# Mutating a nanobody against a Campylobacterales protein

The target is a peptidase C-terminal archaeal/bacterial domain-containing protein from a Campylobacterales bacterium.

Target sequence: MRNLKQAGYNYMSTRGTLLKRGHYKTFKVFFYKGNSYAIFGTGDKSVKDLDVQVYDKDWNVVAEDYANSGPIYAVQVSPEQTGVFYVRTSMYDGKGYFFQTIGWK

Starting nanobody (both chains numbered sequentially): QVQLQESGGGLVQPGGSLRLSCAASGSNLDIGLMGWYRQAPGKQRELVAAIYSFGSTYYADSVKGRFTISRDNAKNTVYLQMNSLKPEDTAVYYCTAFNFGGNRWYWGQGTQVTVSS

The predicted pose of the binder on its target:
């Protein structure tokens, strides 16, 4: 996460929780129009497949990562409006702890 | 549009080493994550290693201590150094990359690695 500044990102957050197969966790975040947000996820050794969706305040999908089958995900959001967004991480296969890091530039 | 080109696969004896390379080319490149999956016959594709543009890495437990992933951001190229190879490492290795310049994953064609005595 300290390496985010070396790649040109300002650090925003690191969050995580334990998930079981078939469950999800939604994190509420506040994004500013004009910024580009990078959202990265990584599961621990017991995680096999994580998926991510990002929703705007009206619960429209604005970005998602279903194409990568594995314990990692990545997605970028350039918000059309400043406001609340929701980042949903789903445990499609496996179980365990995951970490989500958000940076912006 | 982004293309990934793998190289470096081949046949090697157990205990040997190989270095895989994967170069990304195209327009609007902003590669946030690069990595390697592998698929052995009759098995599901599995993530072997990944490296973020900011240098953080992931390794499958089965390869920790033997494989090293690195990237050259200027060349948009990822490398997988595979040491102490075992027959169970035999698979087609696929490069993958996530390009923020379209929010899309890209995949290479795959390169065969065969570890056999």

Nothing here was measured; all structures and outcomes are computed predictions.

## Serine 53 to tryptophan, glycine 55 to histidine, asparagine 103 to leucine

In the binder's CDR2, Ser53 grazes target Ala7 and Tyr9, and Gly55 target Asn3. In CDR3, Asn103 hydrogen-bonds to target Gln76's backbone. Would these mutations be a step backward?

Result: Yes, predicted binding worsens. No reliable pose emerges. Added bulk or the lost hydrogen bond could be responsible.

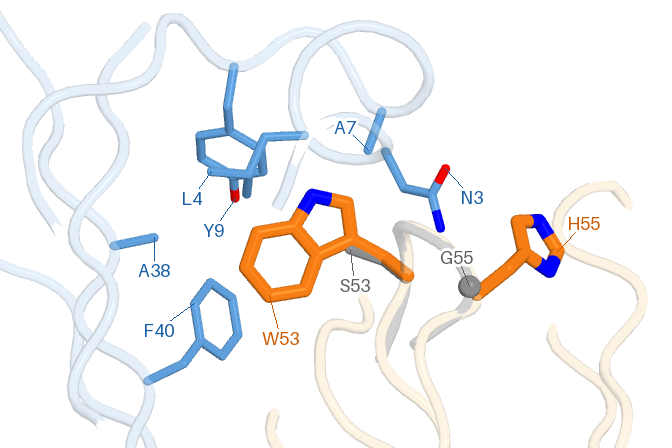
Serine 53 to tryptophan and glycine 55 to histidine, overlaid on the parent pose near target Asn3 and Tyr9 (old side chains gray, new orange, target blue). Throughout, dashed lines are the polar contacts of just the one model drawn; only those that persist from model to model count as bonds in the text.

## Phenylalanine 54 to isoleucine, asparagine 103 to aspartate

Binder Phe54 touches target Asn3, Leu4 and Phe40; Asn103 holds target Gln76. Would you keep this variant or drop it?

Result: Drop it; predicted binding suffers. Its placement is uncertain. Aspartate cannot donate a side-chain hydrogen bond as asparagine can, which may matter.

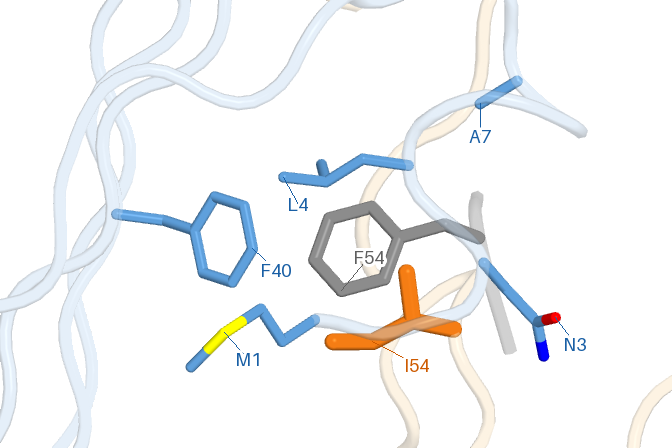
Phenylalanine 54 to isoleucine, near target Leu4 and Phe40.

## Phenylalanine 54 to tryptophan, glycine 55 to glutamine

Both binder residues border target Asn3. What would you expect from enlarging them?

Result: Expect roughly unchanged binding, so the parent sequence stays. Trp54 trades target Asn3 and Leu4 for Tyr9 and Thr101, while Gln55 finds no lasting partner. Gains and losses may cancel.

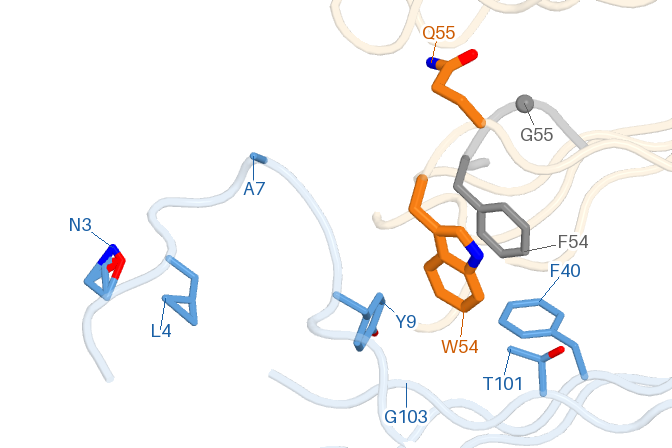
Phenylalanine 54 to tryptophan and glycine 55 to glutamine, near target Tyr9 and Phe40.

## Leucine 33 to valine, tyrosine 52 to phenylalanine, tyrosine 58 to phenylalanine

Binder Leu33 (CDR1) touches target Ile72. In CDR2, Tyr52 hydrogen-bonds to target Gly41 and Thr42, and Tyr58 rests on target Pro71. Would you call this variant stronger or weaker?

Result: Stronger, as modelled; it becomes the parent sequence. Val33 meets target Phe40, Phe52 lies against Phe40 and Thr42, and Phe58 keeps Pro71. Nonpolar packing may outweigh the lost hydrogen bonds, though no single mutation can be credited.

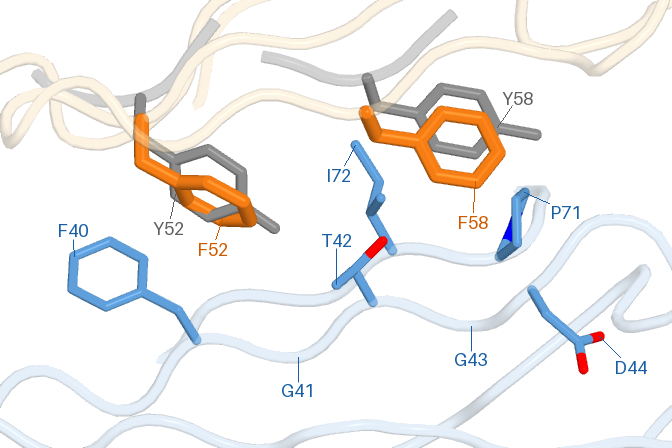
Tyrosines 52 and 58 to phenylalanine, near target Phe40 and Pro71.

## Aspartate 30 to glutamate, phenylalanine 58 to alanine, phenylalanine 100 to tyrosine

Binder Asp30 (CDR1) salt-bridges target Lys105, Phe58 covers target Pro71, and Phe100 (CDR3) touches target Tyr9, Ala38, Phe40 and Gln76. Is this variant better, worse or the same?

Result: Worse, by prediction. The salt bridge survives, but Ala58 loses target Pro71 and Tyr100 loses Phe40 and Gln76. Reduced packing is the likely cost.

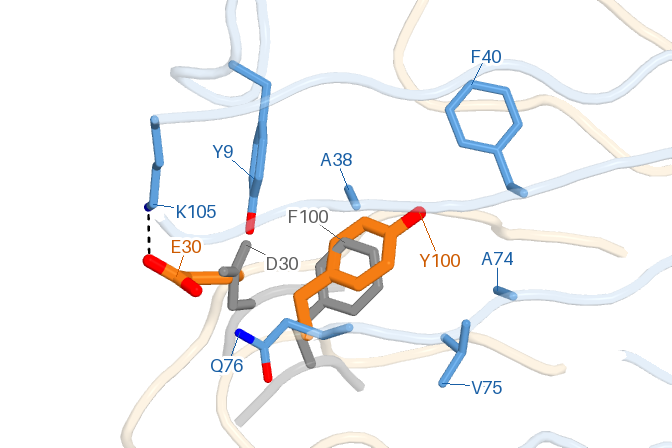
Phenylalanine 100 to tyrosine and aspartate 30 to glutamate, near target Tyr9 and Lys105.

## Aspartate 30 to glutamate, alanine 50 to phenylalanine

Binder Asp30 pairs with target Lys105; Ala50 (CDR2) brushes target Ile72. Would this be a step backward?

Result: Yes, modelled binding worsens. Glu30 keeps the bridge and hydrogen-bonds to target Tyr9, while Phe50 presses on Ile72. These contacts do not explain the decline.

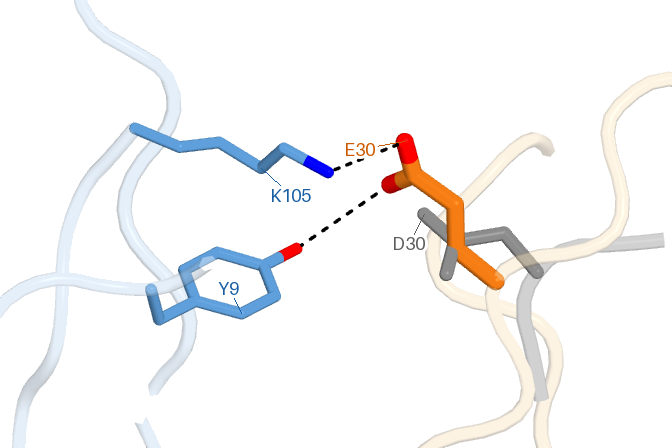
Aspartate 30 to glutamate, near target Tyr9 and Lys105.

## Phenylalanine 58 to leucine, phenylalanine 98 to tryptophan

Binder Phe58 covers target Pro71; Phe98 (CDR3) lies on target strand residues Ala74 and Val75. Keep or drop?

Result: Keep it as the parent sequence; predicted binding improves greatly. Leu58 retains target Pro71. Trp98 adds Phe40 and Gln76 and hydrogen-bonds to Ala74's backbone. Its larger ring and NH donor plausibly suit this strand, although two mutations came together.

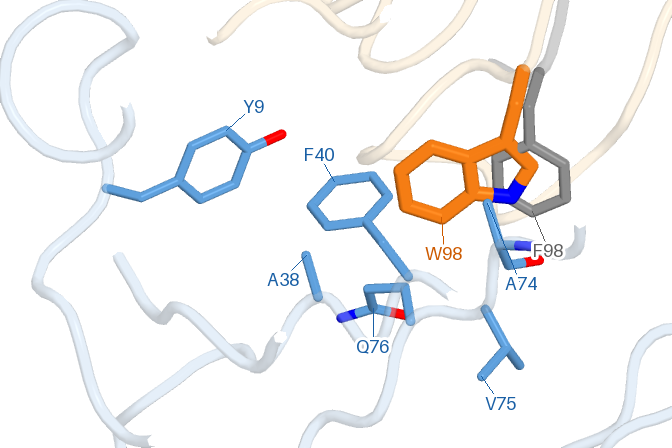
Phenylalanine 98 to tryptophan, near target Phe40 and Ala74.

## Aspartate 30 to asparagine, alanine 50 to serine

Binder Asp30 offsets target Lys105's charge; Ala50 skims target Ile72. What would you expect?

Result: Expect much weaker binding, with no dependable pose. Neutral asparagine cannot form the salt bridge, and serine may sit poorly beside a nonpolar residue.

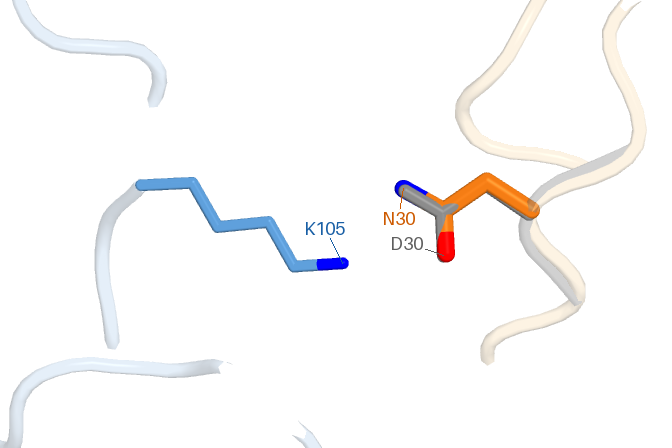
Aspartate 30 to asparagine, overlaid on the parent pose near target Lys105.

## Phenylalanine 52 to tyrosine, tryptophan 98 to phenylalanine

Binder Phe52 touches target Phe40, Thr42 and Ile72; Trp98 bonds to target Ala74. Stronger or weaker?

Result: Far weaker, by prediction. Tyr52 regains its hydrogen bonds but leaves target Ile72, and Phe98 keeps only its packing on Ala74 and Val75. The restored bonds apparently cannot compensate.

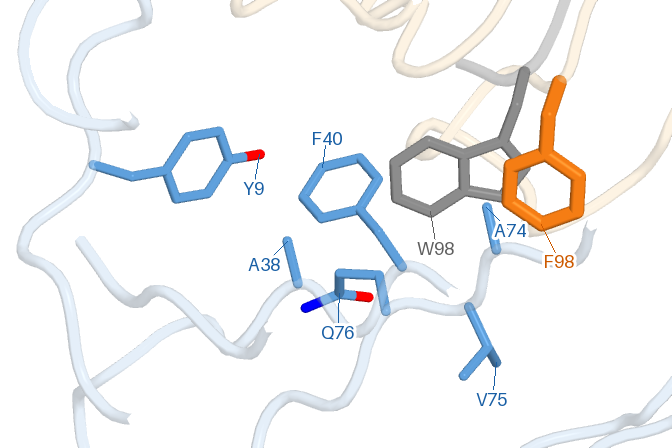
Tryptophan 98 to phenylalanine, near target Ala74 and Val75.

## Phenylalanine 100 to threonine, asparagine 103 to valine

Binder Phe100 now touches target Tyr9, Ser36 through Ala38, Gln76 and Lys105; Asn103 bonds to target Gln76. Better, worse or the same?

Result: Much worse, as computed, with no trustworthy pose. These short, branched side chains probably replace neither the ring's reach nor the amide's hydrogen bond.

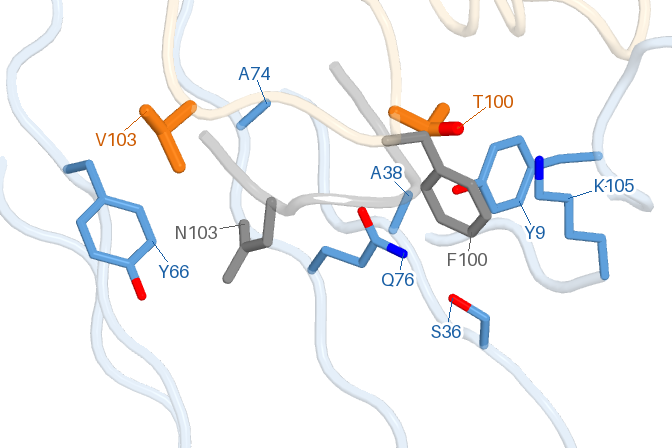
Phenylalanine 100 to threonine and asparagine 103 to valine, near target Ala38 and Gln76.

## Tryptophan 98 to phenylalanine, glycine 102 to serine

Binder Trp98 spans target Phe40 and Ala74 through Gln76; Gly102 (CDR3) has no stable contact. Would this be a step backward?

Result: Yes, predicted binding worsens sharply. Phe98 again loses the hydrogen bond and target Phe40 and Gln76, while Ser102 gains no partner. This points toward tryptophan's importance, though serine might also constrain the loop.

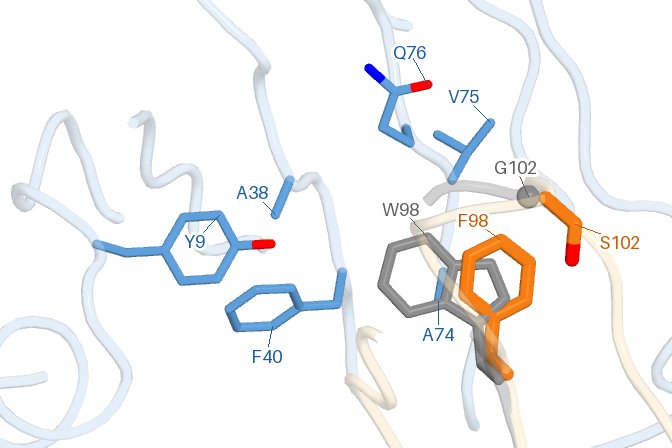
Tryptophan 98 to phenylalanine and glycine 102 to serine, near target Phe40 and Gln76.

## Glycine 32 to alanine, tryptophan 98 to phenylalanine

Binder Gly32 (CDR1) grazes target Tyr9 and Phe40; Trp98 bonds to target Ala74. Keep or drop?

Result: Drop it; modelled binding suffers badly and the pose is uncertain. Every return to Phe98 has fared poorly, suggesting a shared cause, but alanine may add crowding.

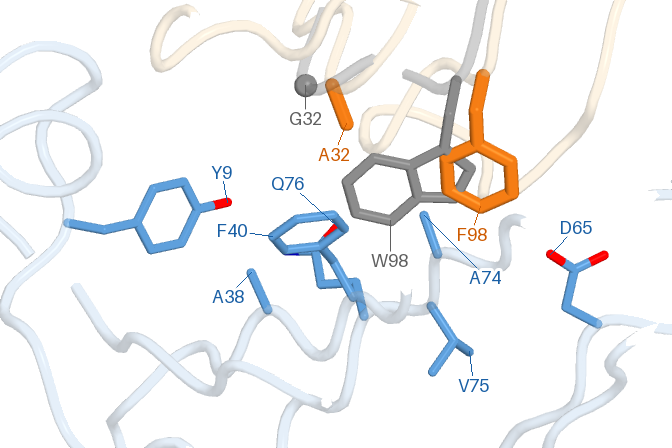
Tryptophan 98 to phenylalanine and glycine 32 to alanine, near target Tyr9 and Phe40.

## Phenylalanine 54 to isoleucine, phenylalanine 100 to arginine

Binder Phe54 touches target Asn3, Leu4 and Phe40; Phe100 borders target Ala38 and Lys105. What would you expect?

Result: Expect far weaker binding, without a credible pose. Arginine replaces a nonpolar ring with positive charge near target Lys105, so repulsion is plausible.

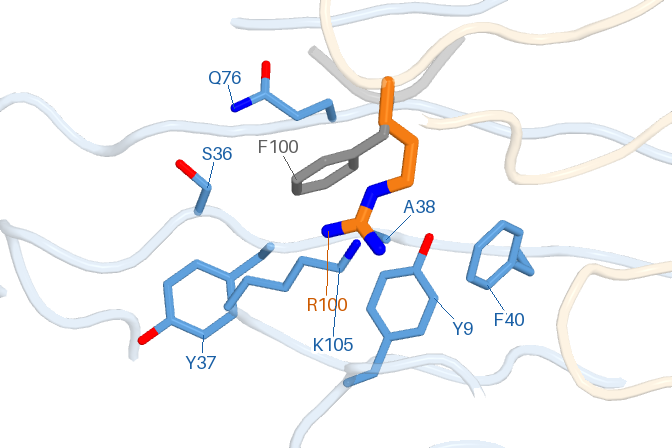
Phenylalanine 100 to arginine, overlaid on the parent pose near target Ala38 and Lys105.

## Leucine 58 to phenylalanine, phenylalanine 100 to leucine, asparagine 103 to serine

Binder Leu58 touches target Pro71, while Phe100 and Asn103 both meet target Gln76. Stronger or weaker?

Result: Much weaker, as modelled. Phe58 keeps target Pro71, but Leu100 holds only Tyr9 and a backbone bond to Gln76. Ser103 disengages, and binder Trp98 loses its hydrogen bond. The smaller side chains seem to loosen CDR3.

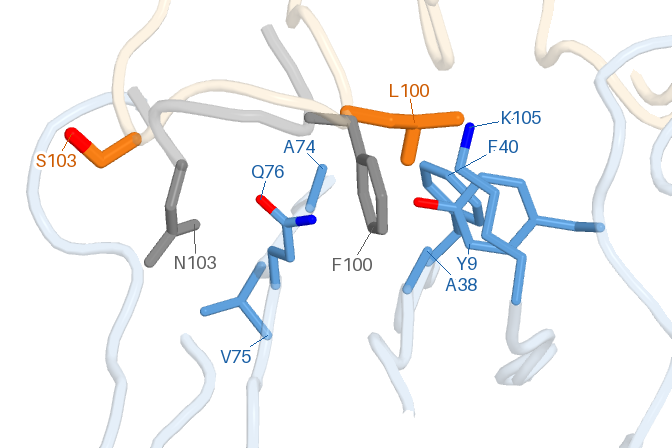
Phenylalanine 100 to leucine and asparagine 103 to serine, near target Tyr9 and Gln76.

## Tryptophan 98 to tyrosine, asparagine 103 to serine, tryptophan 105 to tyrosine

These binder CDR3 residues hydrogen-bond to target Ala74, Gln76 and Asp65, respectively. Better, worse or the same?

Result: Far worse, by prediction, with no reliable placement. The replacements can all donate hydrogen bonds, but probably lack the necessary geometry.

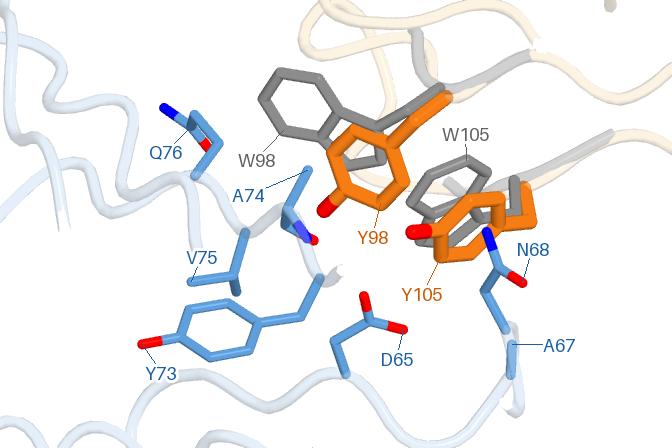
Tryptophans 98 and 105 to tyrosine, overlaid on the parent pose near target Asp65 and Ala74.

## Leucine 58 to phenylalanine, glycine 101 to histidine

Binder Leu58 rests on target Pro71; Gly101 (CDR3) has no lasting contact. Would this be a step backward?

Result: No, a predicted step forward, and the new parent sequence. Phe58 covers target Pro71 and Ile72, and binder Leu47 regains Ile72. Broader nonpolar packing may help; His101 makes no steady contact but could act indirectly.

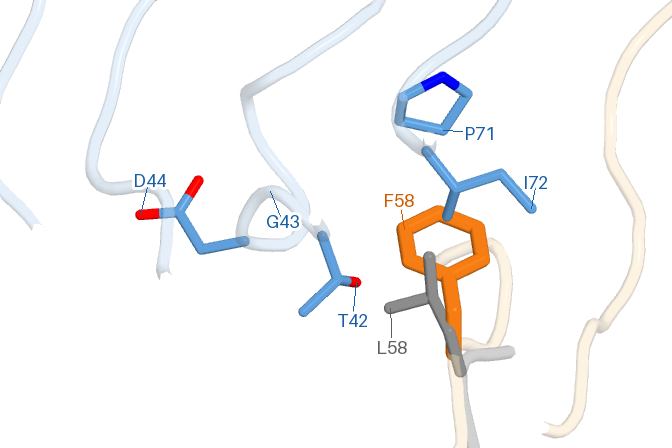
Leucine 58 to phenylalanine, near target Pro71 and Ile72.

## Phenylalanine 52 to valine, serine 53 to threonine, asparagine 103 to leucine

Binder Phe52 spans target Phe40, Thr42 and Ile72, Ser53 brushes target Ala7 and Tyr9, and Asn103 bonds to target Gln76. Keep or drop?

Result: Drop it; predicted binding falls steeply and no clear pose emerges. Valine may leave a gap, and leucine lacks asparagine's hydrogen-bonding amide.

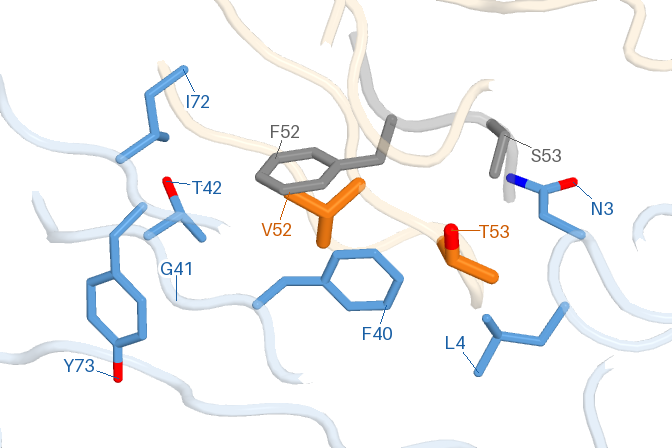
Phenylalanine 52 to valine and serine 53 to threonine, near target Phe40 and Ile72.

## Valine 33 to isoleucine, phenylalanine 54 to isoleucine

Binder Val33 and Phe54 both touch target Phe40. What would you expect?

Result: Expect roughly unchanged binding; the parent sequence stays. Both isoleucines retain target Phe40, and Ile54 also meets Leu4, Tyr9 and Thr101, though binder Trp98 loses its hydrogen bond. Ile54 seems tolerable, so its earlier setbacks may reflect the accompanying Asp103 and Arg100.

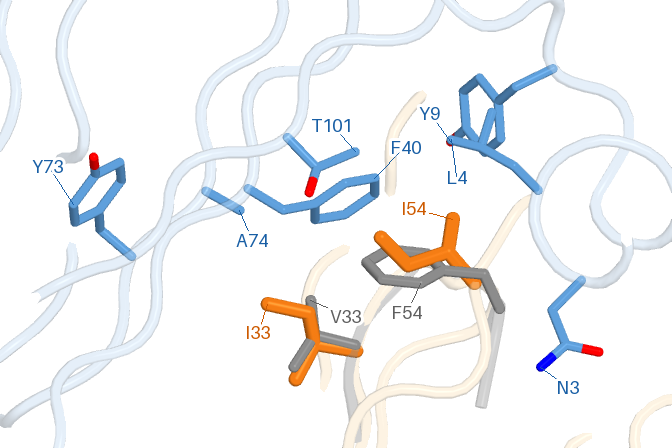
Valine 33 and phenylalanine 54 to isoleucine, near target Leu4 and Phe40.

## What this target wants

The best design carries Val33, Phe52, Phe58, Trp98 and His101. Its interface is confidently modelled, and its predicted binding far exceeds the starting nanobody's.

Final sequence: QVQLQESGGGLVQPGGSLRLSCAASGSNLDIGVMGWYRQAPGKQRELVAAIFSFGSTFYADSVKGRFTISRDNAKNTVYLQMNSLKPEDTAVYYCTAWNFHGNRWYWGQGTQVTVSS

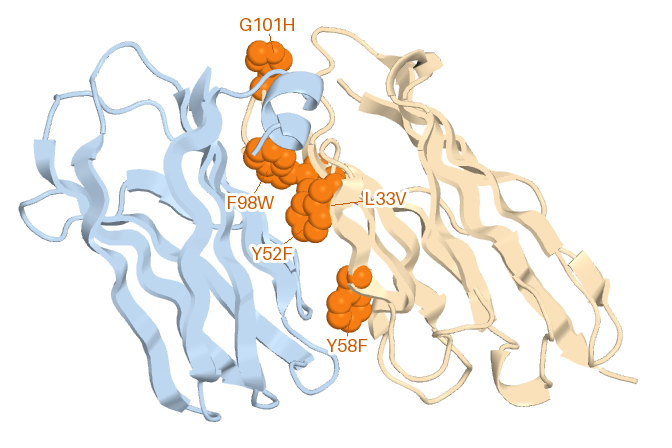
The final complex, target pale blue and binder pale orange, with mutated side chains as orange spheres.

The predictions favor a CDR3 anchored on the target strand from Ala74 to Gln76. Binder Trp98 supplies a broad ring and a backbone-directed hydrogen bond, Asn103 bonds to target Gln76, and Phe100 reaches target Tyr9 and Ala38. Binder Trp105 and framework Tyr37 hydrogen-bond to the target's loop at Asp65, Asn68 and Ser69.

They also favor nonpolar cover for target Phe40, Pro71 and Ile72, from binder Val33, Leu47, Phe52 and Phe58, plus Asp30's negative charge opposite target Lys105. Binder position 54 appears to accept several large hydrophobic residues.

Avoid smaller rings at binder 98, replacing Phe100 or Asn103, shrinking 52, alanine at 58, and neutralizing 30. Each accompanied weaker predicted binding, though always alongside other mutations.